Student: The target is a DUF934 domain-containing protein from Gammaproteobacteria: MPKLLKAGSFTIDAWRRLDADAARIADGDALLFPLPVWLARRDALLARDSSHTGIWLNGDEEPEQIAADIHRFGCIAVNFPTFMDGRGFSCGRLLRERYGFRGELRAVGDIFVDQLHFLRRCGFDAFELPDDTSLDTARNCLDAFSVHYQAACDPA

The starting design is an 88-residue minibinder: MDIFDIDVNDKDFFEKLLKIMGDDVDEFLDYIEKLIEKYKNVDKYLAYTFLNILLKLRRAKKKGNKEKGKKLLKLAKEVYIKIKEKLR

Predicted starting complex, target first:
């Protein structure tokens, strides 16, 4: 089970990704809607509170498609299907800089601690990391701007 | 030294890359961002991909995983050539 790094600590994850074929949508649950689900069901979802409404974007999906709704979301998760896929970095920057997203911007998928500093520079502030990730390692990699040396970001 | 002046066929290709990357990730990231700004044709997605491959390769070398290191080095050279072609 991946660990959610947020505000410098591993925290309980309140958000759950809705399955693409889910028949029922619980009003009380904090849900990350896959983009196709959001687009197909948008009108029925408009009354949901932002603290319970989020988006899950795959690496190849364009954030422009949710730009008109950007203020409706409490969390946007951006998936990195492989570490080779650089589109998620650009997606995060667009969400923050062009579309003005101010909620939780979460990096998920094939991410690793050595990327954390750069992900934060792109606007990400929450990270789903492998279950065996050390908190100290994650914090050191995240805060590479401090006087920490390279060895602290890349423990042997 | 410019990171993209290294001959990909140089037997010391990776060691020369590591020397430019240095021991400070922040300095390396700043260098990459400056290259993107200096060279208008550099694809930002390729630059992020190159960064990720180099980070993985450095970890593989540090752990002594030679098989993973060889695969990642091949990938790094391929992306390096693509970026170099865009610097013109």
């Amino acid at each position: 089970m991946p660990k959610l790094l947020k505000a410098g600590s591993f925290t309980i994850d309140a958000w759950r990704r809705l399955d693409a074929d889910a028949a029922r949508i619980a009003d009380g649950d904090a849900l990350l809607f896959p983009l196709p689900v959001w687009l197909a069901r948008r009108d029925a979802l408009l009354a949901r509170d932002s603290s319970h409404t989020g988006i899950w974007l795959n690496g190849d999906e364009e954030p422009e498609q949710i730009a008109a709704d950007i203020h409706r979301f409490g969390c946007i998760a951006v998936n990195f299907p492989t570490f080779m896929d650089g589109r998620g970095f650009s997606c995060g920057r667009l969400l923050r800089e062009r579309y003005g997203f101010r909620g939780e911007l979460r990096a998920v998928g094939d991410i690793f601690v050595d990327q954390l500093h750069f992900l934060r520079r792109c606007g990400f502030d929450a990270f789903e990391l492998p279950d065996d990730t050390s908190l100290d390692t994650a914090r050191n990699c995240l805060d590479a701007f401090s006087v920490h040396y390279q060895a602290a970001c890349d423990p042997a | 030294m410019d990171i993209f002046d290294i001959d990909v066929n140089d037997k010391d290709f990776f060691e020369k890359l590591l020397k430019i990357m240095g021991d400070d990730v922040d300095e390396f990231l700043d260098y990459i961002e400056k290259l993107i700004e200096k060279y208008k044709n550099v694809d930002k997605y390729l630059a992020y991909t190159f960064l990720n491959i180099l980070l993985k390769l450095r970890r593989a070398k540090k752990k002594g995983n030679k098989e993973k290191g060889k695969k990642l080095l091949k990938l790094a050279k391929e992306v390096y050539i693509k970026i170099k072609e865009k610097l013109r």

Where do they meet?

Tutor: The structures and binding effects here are computed, with no experimental measurements behind them. The target offers a hydrophobic surface of Phe83, Met84, Phe89, Phe112 and Phe118, alongside polar Asp114, Gln115 and Arg121. The binder's helix 3 makes most of the contacts, supported by helices 2 and 4.

Student: What happens in the first trial, L55A with K56E?

Tutor: It is predicted to bind more weakly than the start. In helix 3, Leu55 lies against the target's Phe112 and Asp114, and Lys56 against its Phe83 and Phe112. Alanine may leave a gap and glutamate may repel Asp114, but the variant has no reliable pose to check.

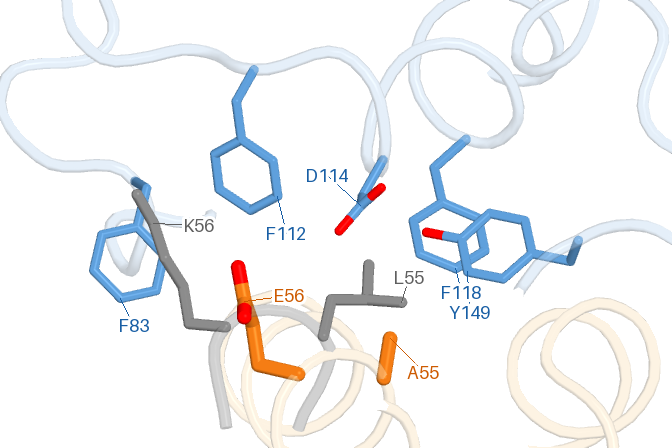
L55A and K56E with target Phe83, Phe112 and Asp114, showing old side chains gray, new ones orange and the target blue. Only one of the repeated predictions is pictured each time, with dashes for its possible hydrogen bonds; the text follows the consensus of the predictions, so the two can differ.

Student: And N52F with K56F?

Tutor: Predicted binding is weaker than the start's. The binder's Asn52 hydrogen-bonds to the target's Gln115 and Phe83 backbone. A phenylalanine side chain cannot do that, which may contribute, though the new contacts are uncertain.

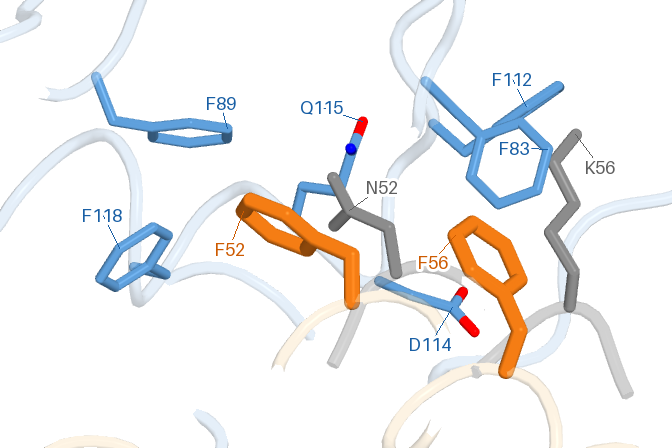
N52F and K56F with target Phe83, Phe112 and Gln115.

Student: What about L51Y and N52D?

Tutor: This pair is also predicted to bind more weakly, with no dependable placement. The binder's Leu51 rests on target Phe118, where tyrosine may be too bulky. Aspartate keeps asparagine's shape but loses its hydrogen-bond donor.

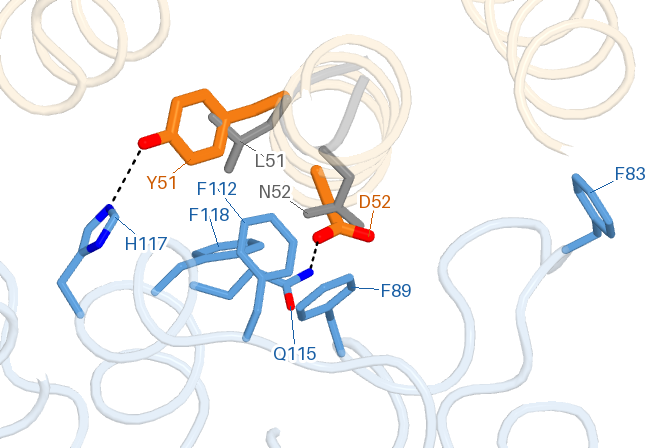
L51Y and N52D with target Phe83, Gln115 and Phe118.

Student: How do G22A and K44A fare?

Tutor: The design is predicted to bind more tightly and becomes the running best, carrying both mutations forward. Neither original residue touches the target consistently. Ala22 in helix 1 still does not, while Ala44 in helix 3 grazes the target's Gly86, Arg87 and Ser90. Alanine favors helices, and removing lysine may ease repulsion near Arg87, but the two effects cannot be separated.

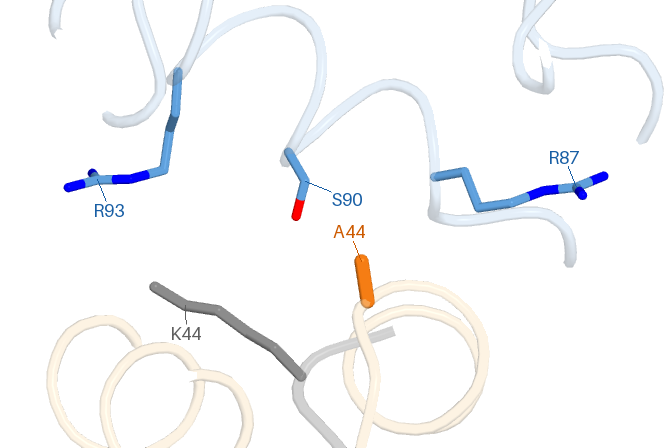
K44A with target Arg87, Ser90 and Arg93.

Student: What does adding E33Q and K56I do?

Tutor: Modelled binding becomes much weaker. In the running best, Glu33 of helix 2 forms a salt bridge with target Arg93. Glutamine lacks the necessary charge, and branched isoleucine may fit poorly where lysine meets the target's rings. The pose is too uncertain to tell.

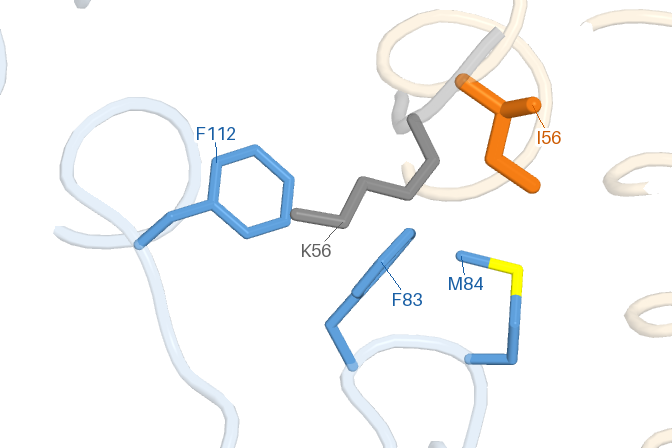
K56I with target Phe83, Met84 and Phe112.

Student: And N52D with I53P?

Tutor: That variant is predicted to bind far more weakly and cannot be placed reliably. Besides endangering the hydrogen bonds of binder Asn52, it replaces Ile53, which sits against target Met84, with a proline that could distort helix 3.

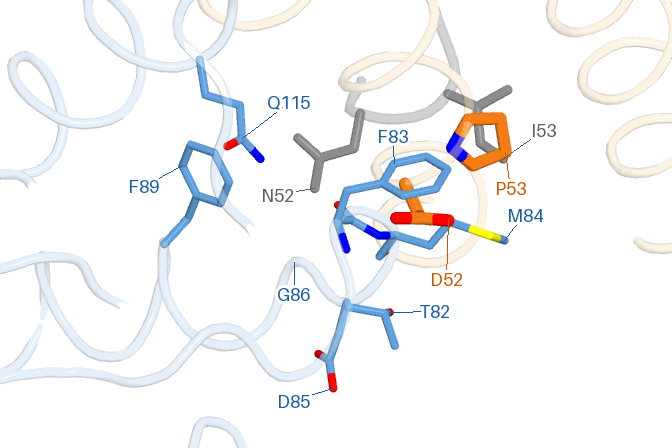
N52D and I53P laid onto the earlier pose, with target Phe83, Met84 and Gln115.

Student: What comes of L55F and K56I?

Tutor: Much weaker binding is predicted. The running best nestles Leu55 among the target's Phe112, Asp114, Gln115 and Phe118. A rigid ring might crowd that space, although no trustworthy arrangement emerges.

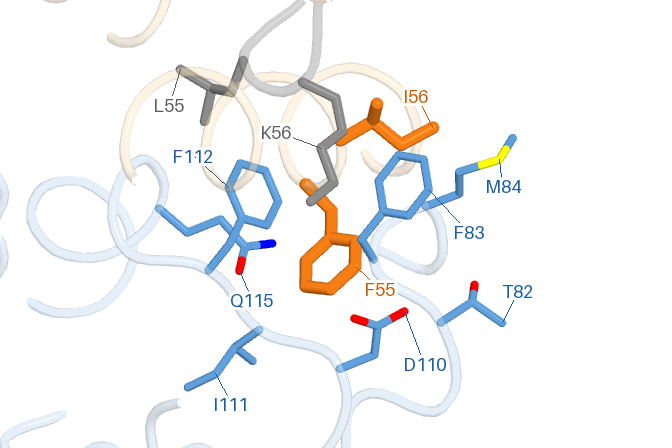
L55F and K56I laid onto the earlier pose, with target Phe83, Phe112 and Gln115.

Student: And L55E with K56L, at the same positions?

Tutor: Again the design is predicted to bind much more weakly, and its contacts are unresolved. Glutamate would bring negative charge beside the target's Asp114 and aromatic rings, while leucine lacks lysine's reach and charge.

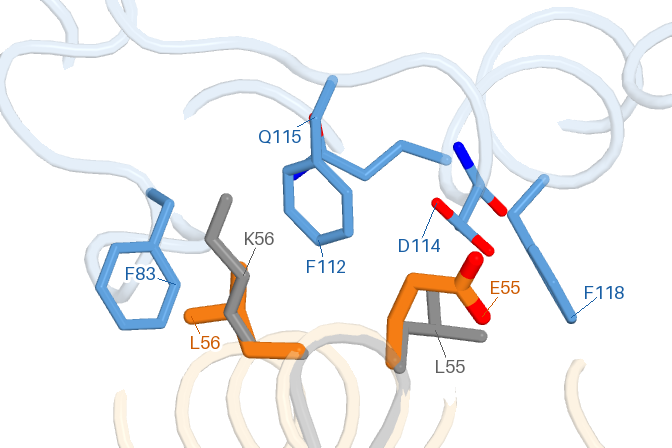
L55E and K56L laid onto the earlier pose, with target Phe112, Asp114 and Phe118.

Student: How about L29Y and L55I?

Tutor: They are predicted to weaken binding, leaving the pose in doubt. Leu29 in helix 2 touches the target's Phe118 and Arg121. Tyrosine is larger, and isoleucine at 55 branches closer to the backbone than leucine, so shape may matter at either site.

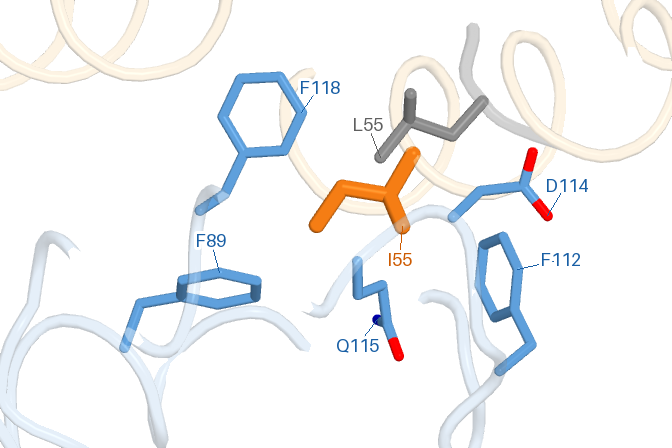
L55I laid onto the earlier pose, with target Phe112, Gln115 and Phe118.

Student: What follows from Y48N and L51W?

Tutor: Predicted binding falls sharply. The binder's Tyr48 covers the target's Gly86 and Phe89. Asparagine offers less surface there, and tryptophan may crowd target Phe118, though there is no credible pose to confirm either idea.

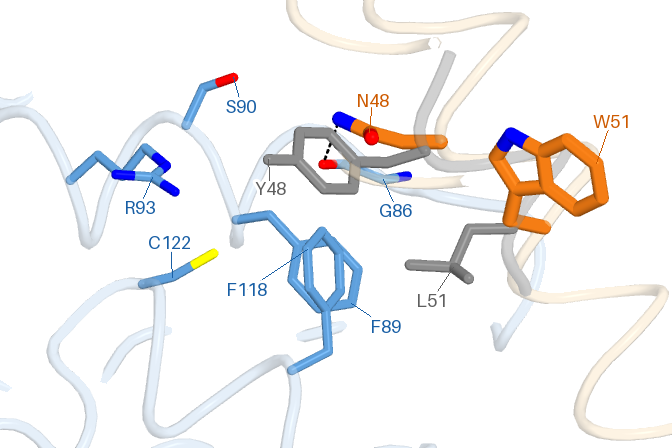
Y48N and L51W with target Gly86, Phe89 and Phe118.

Student: And A47V with L75F?

Tutor: This design is predicted to bind much more tightly, so both mutations join the running best. In helix 4, Phe75 meets target Met84 as leucine did, and aromatic rings pair well with methionine. Binder position 47 makes no lasting contact before or after. Elsewhere, the binder's Ala22, Val25 and Phe28 gain packing against the target's Phe145, Arg121 and Phe118, respectively, while binder Asp30 and Glu33 lose their salt bridges to Arg121 and Arg93. The helices may settle differently and broaden the interface, but neither mutation can take sole credit.

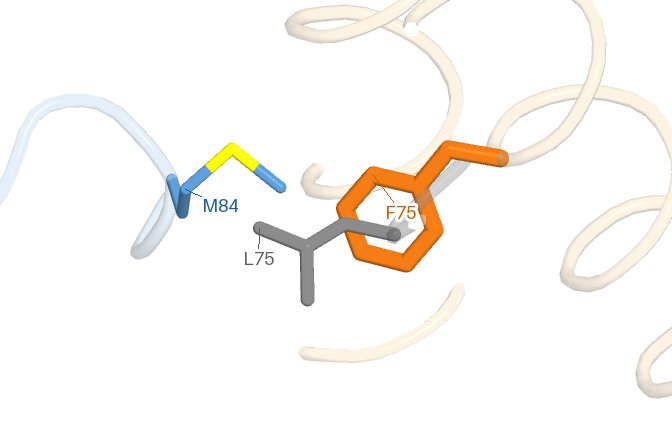
L75F with target Met84.

Student: What do L54F and K56E do to that design?

Tutor: It is predicted to bind far more weakly. Binder position 54 has no stable target contact either way. Glu56 still touches target Phe83 but loses Phe112, and the binder shifts, parting its Ala22 from target Phe145. Lysine's longer chain may span the two rings better.

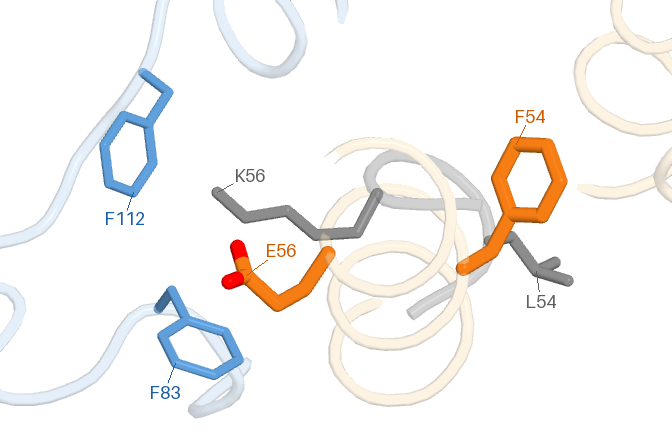
L54F and K56E with target Phe83 and Phe112.

Student: What about L46N and K56G?

Tutor: Binding is expected to be much weaker. Gly56 only brushes the target's Phe83 and Phe112, and the binder's Met21 and Phe28 leave target Phe118. Position 46 stays out of the interface, though asparagine there, like glycine at 56, could destabilize helix 3.

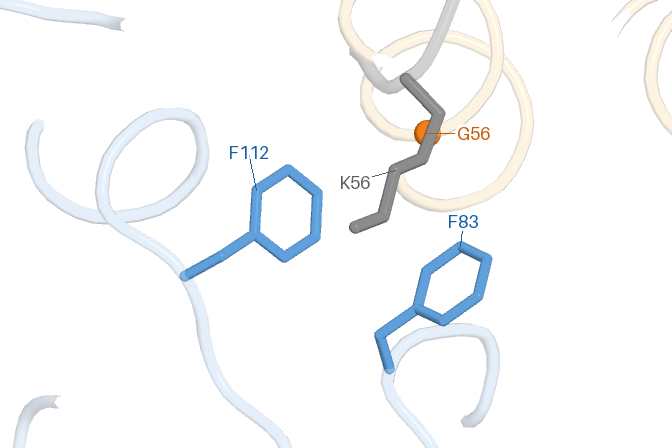
K56G with target Phe83 and Phe112.

Student: And K56E with N65D?

Tutor: The prediction is far weaker binding, without a clear pose. The binder's Asn65 sits in a loop with no persistent target contact, so suspicion falls on losing Lys56 against target Phe83 and Phe112, although that mutation is not isolated.

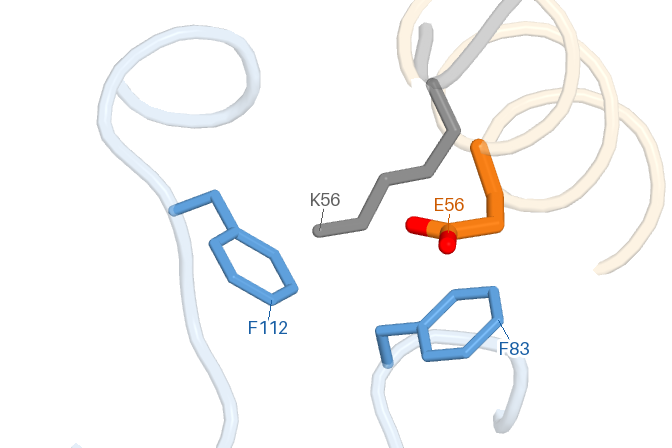
K56E with target Phe83 and Phe112.

Student: How do L29F and R58L turn out?

Tutor: The variant is predicted to bind much more weakly. Phe29 keeps the target's Phe118 and Arg121 but trades Cys122 for His117, while Leu58 loses arginine's contact with target Phe145. The binder moves, and new salt bridges from its Asp30 and Glu33 to Arg121 apparently fail to offset the lost packing.

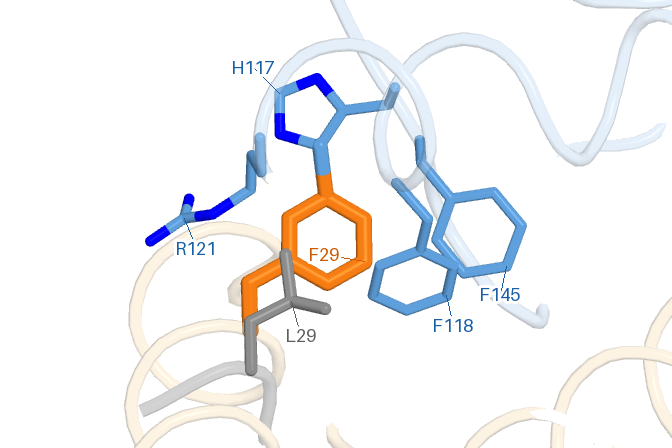
L29F with target His117, Phe118 and Arg121, the old binder laid onto the new pose.

Student: And K11P with L54F?

Tutor: This pair is predicted to bind far more weakly. Neither binder position, 11 in a loop or 54 in helix 3, holds a target contact before or after. The pose shifts and the binder's Met21, Ala22 and Val25 lose packing, but direct contacts do not explain why.

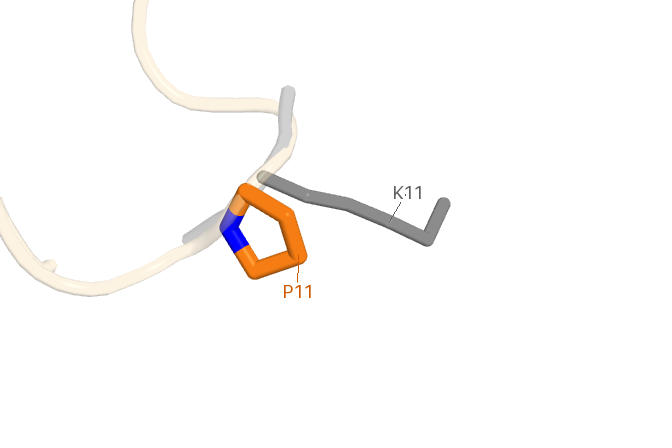
K11P, with the old binder laid onto the new pose and no target residue close enough to draw.

Student: Which design is best overall?

Tutor: The one carrying G22A, K44A, A47V and L75F, which has a confidently modelled interface and is predicted to bind much more tightly than the start: MDIFDIDVNDKDFFEKLLKIMADDVDEFLDYIEKLIEKYKNVDAYLVYTFLNILLKLRRAKKKGNKEKGKKLLKFAKEVYIKIKEKLR

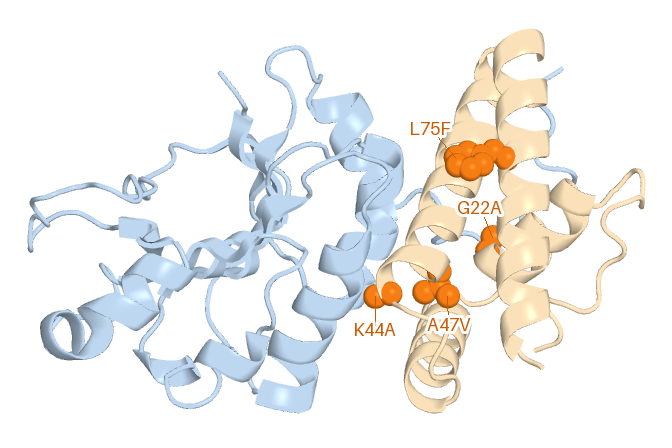
The final complex, with the target pale blue, the binder pale orange and the mutated side chains as orange spheres.

Student: So what does this target want from a binder?

Tutor: The predictions favor keeping helix 3's contact face: aromatic Tyr48 against target Phe89, leucines at 51 and 55 against target Phe118, the Asn52 amide for hydrogen bonds, and long Lys56 across target Phe83 and Phe112. Around it, they favor hydrophobic Ile53 and Phe75 on target Met84, small Ala44 beside target Arg87, and nonpolar residues at 21, 22, 25, 28 and 29 over the target's Phe118 and Phe145 region.

They disfavor replacing binder Asn52 or Lys56, reshaping Leu55, enlarging Leu29, Leu51 or Leu54, and putting proline or glycine into helix 3. Because every trial pairs two mutations, each preference at a single position remains an inference.